Side-chain replacements in a minibinder against a glutamyl-tRNA reductase dimerisation domain

The target is a Hymenobacter protein containing the dimerisation domain of glutamyl-tRNA reductase, an enzyme of tetrapyrrole biosynthesis. Its site is largely helical, with nonpolar residues such as Phe39, Leu51, Leu58, Val62, Met66 and Leu89 lying among the charged Glu35, Arg42 and Arg61.

Target sequence: MTPTNVNSAEWMGEQATASTIQRLTATLEQLRQEELRRFSKRLAPEEAASLDELTTALVQRVLQSMVGQIGAARQRGNSTPLLQVLSGLFDLNQAAAPVPTV

The 81-residue binder meets this site with two helices.

Starting binder sequence: MSVIVEFLLHLARKLSRFLSFLGDYEEAMKRIMEAFEDAVKKAKKKSKSKKKSKKLKKMFREVIEEFEEMFKKDIKKKKKK

Predicted structure:
């Protein structure tokens, strides 16, 4: 018997969480690639490759921390406002000028 | 400050903003430092070159020192607000 303990509200919460995590992943990866692209012109190719690997691992660790915090909020039953605020944060960061500033 | 250190600090600061949104700023900075340590461990395990491993260690120490200075400055700013 497959339990349907995932009701519509819970299933919608899981979809919103997965969507937010996907957007978070894409946003962090975009940040990583843009910063690496900006600096790679001043780096030897082997240095750029090493930083590509290092920063990929760094971003994954940060993402794991954020996913854990989102999961904790879901366990408390109040993740929906958090997910809405995170979506706004993504839009604010993505809406920033495409020209990077130091 | 080397280009490598400058790059890592810029990236770390941007990442810390996302973490600080989810929790206390001090906790976010600690998690960034932990992420750096874990990333260096993974890079060292993938690297077969002792020279590359030593270079990673040196870069990591420089980044940690600069990041701690940024961390202290950012903490003072946040507490003032």
């Amino acid at each position: 018997m497959t339990p349907t303990n995932v009701n519509s509200a819970e299933w919608m919460g899981e979809q919103a969480t997965a969507s937010t995590i996907q957007r978070l992943t894409a946003t962090l990866e975009q940040l990583r690639q843009e910063e690496l692209r900006r600096f790679s012109k001043r780096l030897a190719p082997e240095e750029a490759a090493s930083l590509d690997e290092l920063t990929t691992a760094l971003v994954q660790r940060v993402l794991q921390s954020m996913v854990g915090q989102i999961g904790a909020a879901r366990q408390r039953g109040n993740s929906t406002p958090l997910l809405q605020v995170l979506s706004g944060l993504f839009d604010l960061n993505q809406a920033a000028a495409p020209v990077p500033t130091v | 400050m080397s280009v490598i250190v400058e790059f890592l600090l810029h990236l770390a600061r941007k990442l810390s903003r996302f973490l600080s949104f989810l929790g206390d700023y001090e906790e976010a900075m600690k998690r960034i430092m932990e992420a750096f340590e874990d990333a260096v461990k993974k890079a060292k395990k993938k690297s077969k070159s002792k020279k590359k491993s030593k270079k990673l260690k040196k870069m990591f120490r420089e980044v940690i020192e600069e990041f701690e200075e940024m961390f202290k400055k950012d903490i003072k700013k946040k507490k003032k607000k």

Each step makes one or more replacements in the baseline, the best binder so far, and is compared with it. All structures and effects on binding reported here come from computation, not experiment.

1. Phenylalanine 18, in the binder's first helix, is changed to arginine. The ring lies against target Leu24, Thr27, Leu28, Leu31, Met66 and Leu89. The variant shows essentially unchanged predicted binding, and the baseline stands. Arg18 gives up these contacts and rests on target Phe90, which suggests that the ring contributes less than its extensive packing implies.

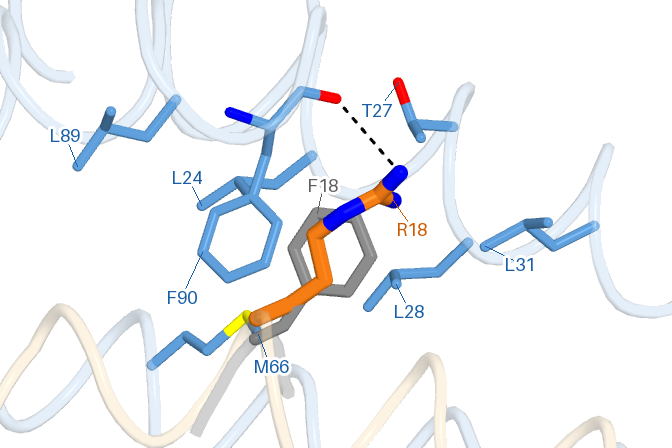
Phenylalanine 18 to arginine near target Leu28, Met66 and Phe90, with the old side chain gray, the new one orange and target residues blue. Here and below, any dashes link polar atoms that lie close in one sampled model; the description keeps to bonds found in a majority of the models.

2. Leucine 11, a first-helix residue touching target Arg32 and Thr55, is changed to serine. Relative to the baseline, this makes the predicted interaction weaker, and it is discarded. The model cannot place the variant reliably. A short, polar serine probably fails to fill the space that leucine occupies between the helices.

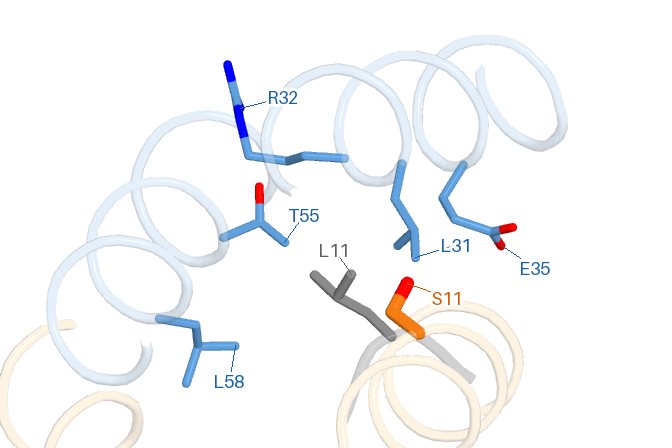
Leucine 11 to serine, with target Arg32, Thr55 and Leu58.

3. Phenylalanine 21, which meets target Val85 and Leu89 late in the first helix, is changed to leucine. The replacement appears beneficial to predicted binding and enters the baseline. Leu21 keeps both partners, while binder Phe18 loses target Leu31. The contacts do not explain the gain, though a smaller side chain may fit here more easily than a rigid ring.

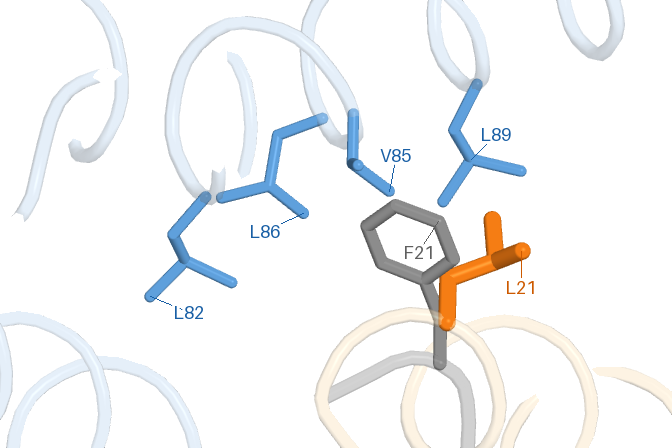
Phenylalanine 21 to leucine, with target Val85 and Leu89.

4. Phenylalanine 7 is changed to methionine, and leucine 8 to proline. In the first helix, Phe7 contacts target Glu35, Leu36, Phe39, Leu51 and Thr55, and Leu8 contacts Leu51 and Leu54. When both are applied, contact with the target should weaken greatly, so neither is kept. No dependable arrangement of the complex emerges. Proline, lacking a backbone amide hydrogen, may disrupt the helix, but its effect cannot be separated from that of methionine.

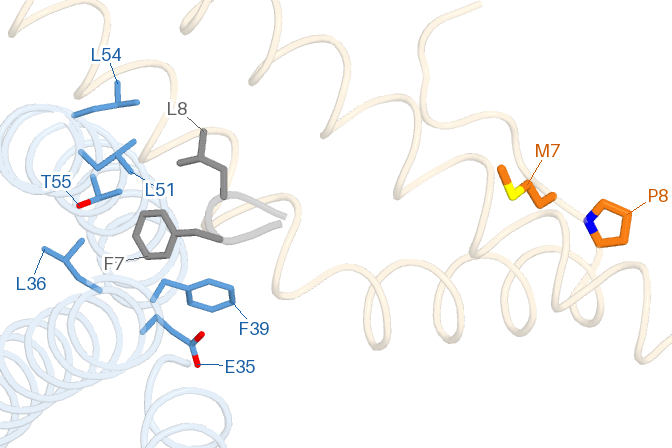
Phenylalanine 7 to methionine and leucine 8 to proline, overlaid on the earlier pose beside target Phe39, Leu51 and Leu54.

5. Lysine 14 is changed to phenylalanine. This first-helix lysine lies against target Leu31 and forms a salt bridge with Glu35, although the like-charged Arg38 is nearby. The predicted consequence is greatly weakened binding, and the lysine stays. The variant's placement is uncertain. Exchanging a charge partner for a bulky nonpolar ring plausibly leaves target Glu35 poorly accommodated.

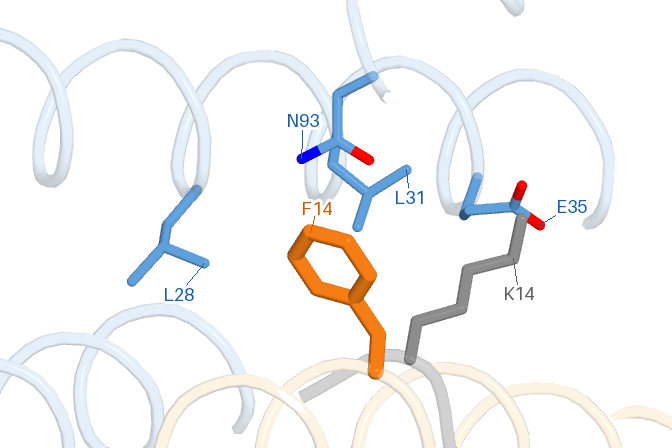
Lysine 14 to phenylalanine, with target Leu31 and Glu35.

6. Valine 40, in the second helix, is changed to phenylalanine. The valine only grazes target Leu54. The variant shows better predicted binding and becomes the baseline. Phe40 settles against Leu54, so the longer nonpolar side chain probably closes a gap that valine leaves open.

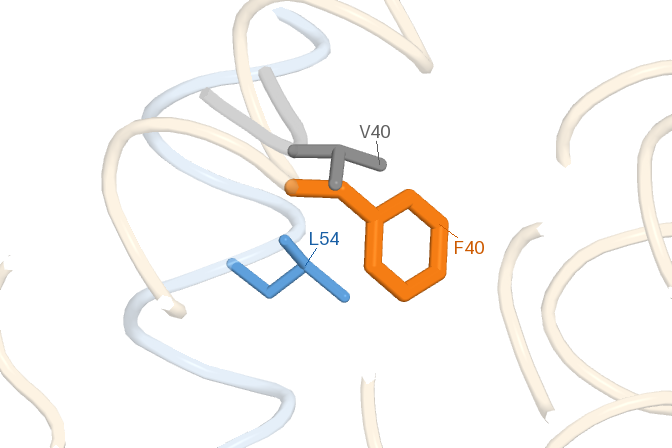
Valine 40 to phenylalanine, with target Leu54.

7. Leucine 8 is changed to phenylalanine, and leucine 22 to tryptophan. The former touches target Leu51 and Leu54, the latter Met66, Gln69, Leu82 and Leu86. Relative to the baseline, the pair makes the modelled interaction weaker and is dropped. Phe8 adds target Thr55, whereas Trp22 keeps only Met66 and picks up Val85. Binder Leu21 loses Val85, and Phe18 reaches target Leu92. The rings may be too bulky, though either could be responsible.

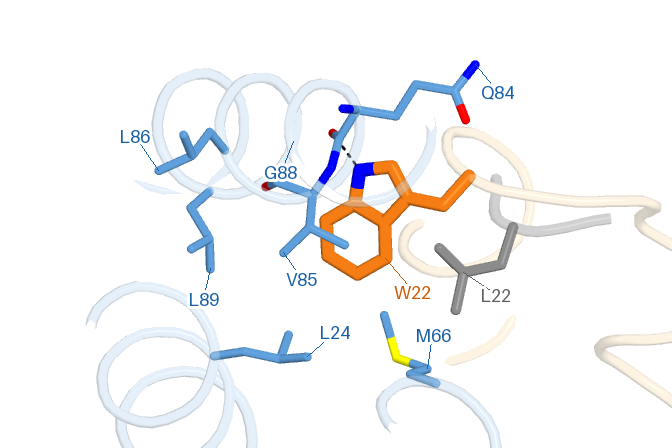
Leucine 22 to tryptophan, with target Met66, Val85 and Leu86.

8. Glutamate 6, early in the first helix, is changed to glutamine. In the baseline it rests on target Phe39 and pairs with Arg42. The replacement appears inconsequential for predicted binding and is not adopted. Gln6 has no salt bridge and only brushes these residues. The ion pair probably adds little, as is common where water competes for charged groups.

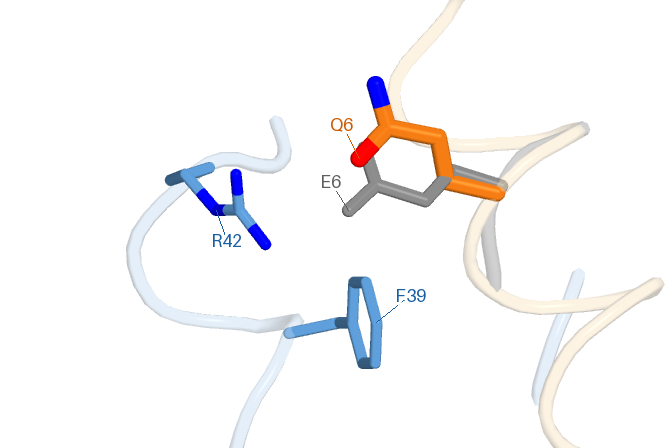
Glutamate 6 to glutamine, with target Phe39 and Arg42.

9. Phenylalanine 7 is changed to tyrosine, and leucine 15 to tryptophan. Phe7 sits among target Glu35, Leu36, Phe39, Leu51 and Thr55, while Leu15, midway along the same helix, touches Leu58, Val59 and Val62. When both are applied, contact with the target should weaken sharply, and the baseline stands. Both residues keep their partners, and Tyr7 and Trp15 add hydrogen bonds to the target backbone at Arg32 and Leu28, respectively. Trp15 also reaches Leu31 and Arg32, while binder Leu21 loses target Val85. Crowding at either position may outweigh the added contacts.

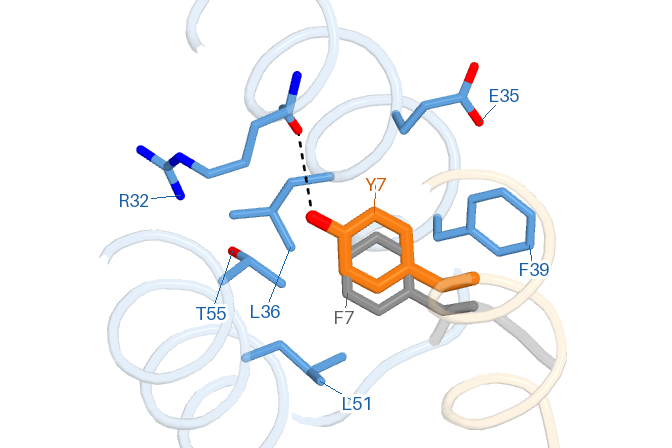
Phenylalanine 7 to tyrosine, with target Arg32, Leu36 and Phe39.

10. Phenylalanine 7, in the same pocket around target Leu36, Phe39 and Leu51, is changed to leucine. The expected consequence is preserved binding, and phenylalanine is retained. Leu7 keeps all the ring's partners except Thr55. Elsewhere, binder Leu11 gains target Glu35, while Leu15 loses Val59 and Ala39 loses Leu54. The pocket seems satisfied by nonpolar bulk without an aromatic ring.

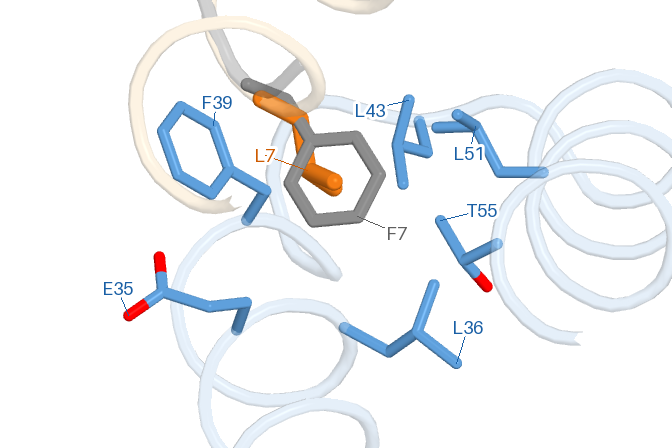
Phenylalanine 7 to leucine, with target Leu36, Phe39, Leu51 and Thr55.

11. Aspartate 38 and phenylalanine 40, second-helix residues touching target Arg61 and Leu54 respectively, are both changed to glycine. The variant shows poorer predicted binding and is set aside. The glycines scarcely reach those partners, and contacts shift along the first helix. Lost side-chain packing and glycine's low helix propensity could both contribute, in unknown shares at the two positions.

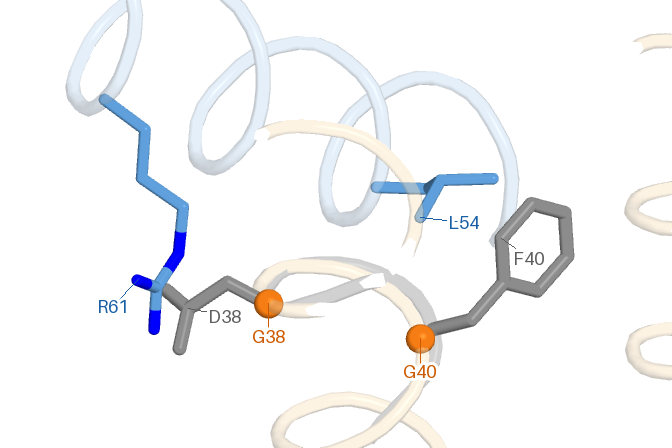
Aspartate 38 and phenylalanine 40 to glycine, with target Leu54 and Arg61.

12. Phenylalanine 18, now against target Thr27, Leu28, Leu31, Met66 and Leu89, is changed to threonine. Relative to the baseline, this makes the predicted interaction neither stronger nor weaker, and it is not carried forward. Thr18 reaches only Leu28 and Met66, and binder Leu15 loses target Val62. Together with the arginine result, this points to a permissive position.

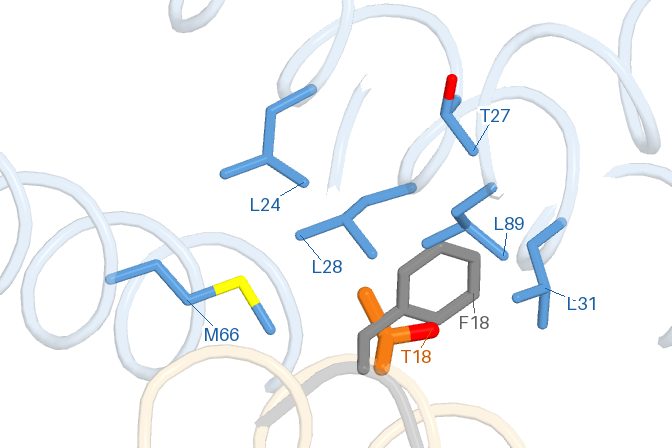
Phenylalanine 18 to threonine, with target Leu28, Leu31 and Met66.

13. Alanine 35, which touches target Arg61 from the second helix, is changed to aspartate. The replacement appears highly detrimental to predicted binding and is rejected. No reliable bound structure results. Although Arg61 offers an opposite charge, the carboxylate probably ends up near the nonpolar target residues Leu58 and Val62, where shedding water would be costly.

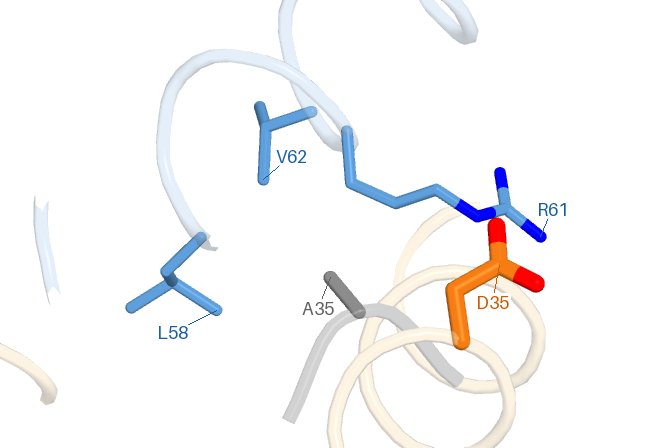
Alanine 35 to aspartate, overlaid on the earlier pose beside target Leu58, Arg61 and Val62.

14. Leucine 15 is changed to valine, and phenylalanine 40 to tyrosine. The leucine contacts target Leu58, Val59 and Val62, and the ring contacts Leu54. When both are applied, contact with the target should weaken greatly, so the baseline is kept. Val15 retains only Val62, Tyr40 makes marginal contact with Leu54, and binder Leu22 loses target Leu86. Thinner nonpolar packing is the likely cause, but neither replacement is tested alone.

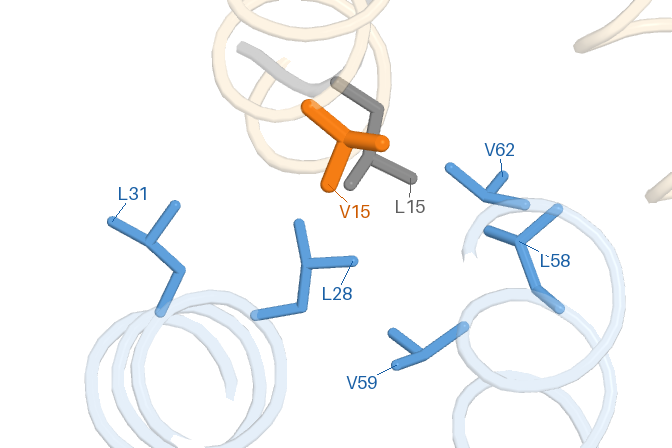
Leucine 15 to valine, with target Leu58, Val59 and Val62.

15. Phenylalanine 18 is changed to methionine, and alanine 35 to isoleucine. Phe18 lies against target Thr27, Leu28, Leu31, Met66 and Leu89, and Ala35 against Arg61. The predicted consequence is strengthened binding, and both enter the baseline. Met18 contacts Leu28 and Leu31, while Ile35 keeps Arg61 and adds Leu58 and Val62. Neighbouring contacts rearrange, with binder Leu19 losing target Val62. Nonpolar filling at position 35 would accord with the aspartate result, but the gain can be credited only to the pair.

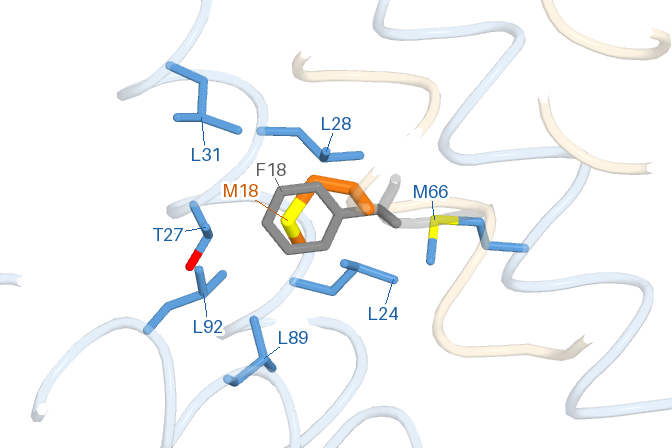
Phenylalanine 18 to methionine, with target Leu28 and Leu31.

16. Leucine 21, which in this baseline touches target Gly88, is changed to glutamine. The variant shows about the same predicted binding, and leucine stays. Gln21 only skims target Val85 and Leu89, while binder Met18 gains Leu89 and Leu22 exchanges several partners. Tolerance of a polar residue suggests that the earlier gain here owed more to removing the ring than to leucine's own packing.

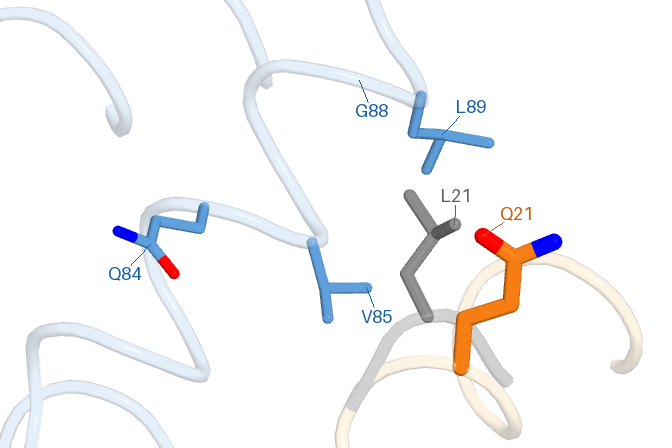
Leucine 21 to glutamine, with target Val85, Gly88 and Leu89.

17. Leucine 19, a first-helix residue resting on target Met66, is changed to methionine. Relative to the baseline, this makes the predicted interaction stronger, and it is adopted. Met19 keeps Met66 and restores contact with target Val62, although binder Ile35 loses target Leu58. The longer, unbranched side chain can probably span this nonpolar surface more readily.

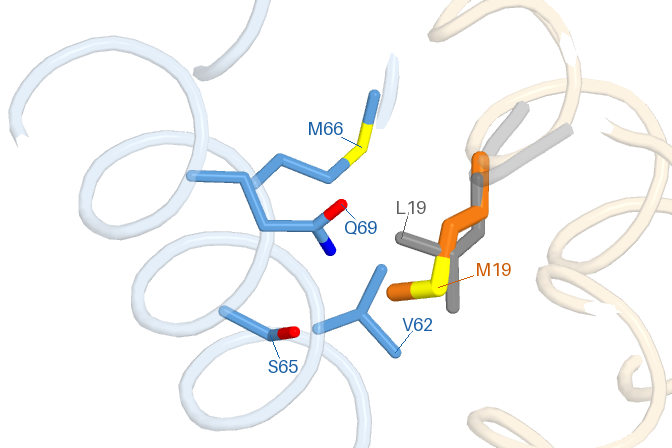
Leucine 19 to methionine, with target Val62 and Met66.

18. Valine 3, at the start of the first helix, is changed to leucine. It contacts Arg42 and Leu43 in a target loop. The replacement appears detrimental to predicted binding, and valine is retained. Leu3 adds target Phe39, while binder Glu6 loses its salt bridge to Arg42. Since glutamine at position 6 removes that bridge without evident cost, the contacts do not fully explain the decline.

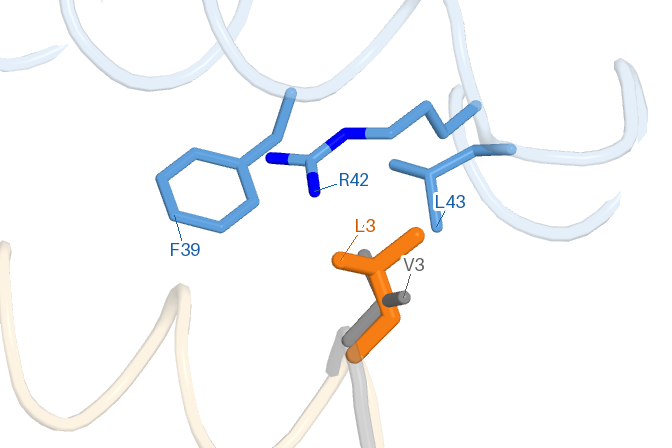
Valine 3 to leucine, with target Phe39, Arg42 and Leu43.

The best design overall is that of step 17, which carries Met18, Met19, Leu21, Ile35 and Phe40. Its interface is modelled with confidence, and its predicted binding is far better than that of the starting design.

Final binder sequence: MSVIVEFLLHLARKLSRMMSLLGDYEEAMKRIMEIFEDAFKKAKKKSKSKKKSKKLKKMFREVIEEFEEMFKKDIKKKKKK

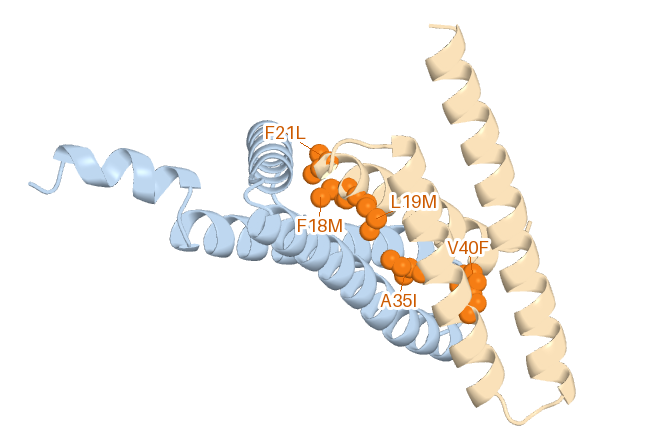
The final complex, with the target pale blue, the binder pale orange and the side chains that differ from the start shown as orange spheres.

The predictions favor a nonpolar face on the first helix, supported by one well-placed positive charge. That face comprises phenylalanine or leucine at binder position 7 against target Leu36, Phe39 and Leu51, leucine at 11 against Thr55, and methionine at 19 across Val62 and Met66. Leucines at 8, 15 and 22 complete it, although they are varied only in paired replacements. The charge is binder Lys14, opposite target Glu35. On the second helix, the predictions favor isoleucine at 35 beside target Arg61 and Val62, on evidence shared with Met18. They also prefer phenylalanine to valine at 40, though its contact with target Leu54 does not persist in the final model.

Binder positions 6 and 18 accept the alternatives tried, and position 21 does better with leucine, or equally glutamine, than with phenylalanine. The predictions argue against leucine at 3, serine at 11, phenylalanine at 14 and aspartate at 35. Less directly, they discourage proline or glycine within the helices and larger rings along the first helix, where additional contacts need not mean a better fit.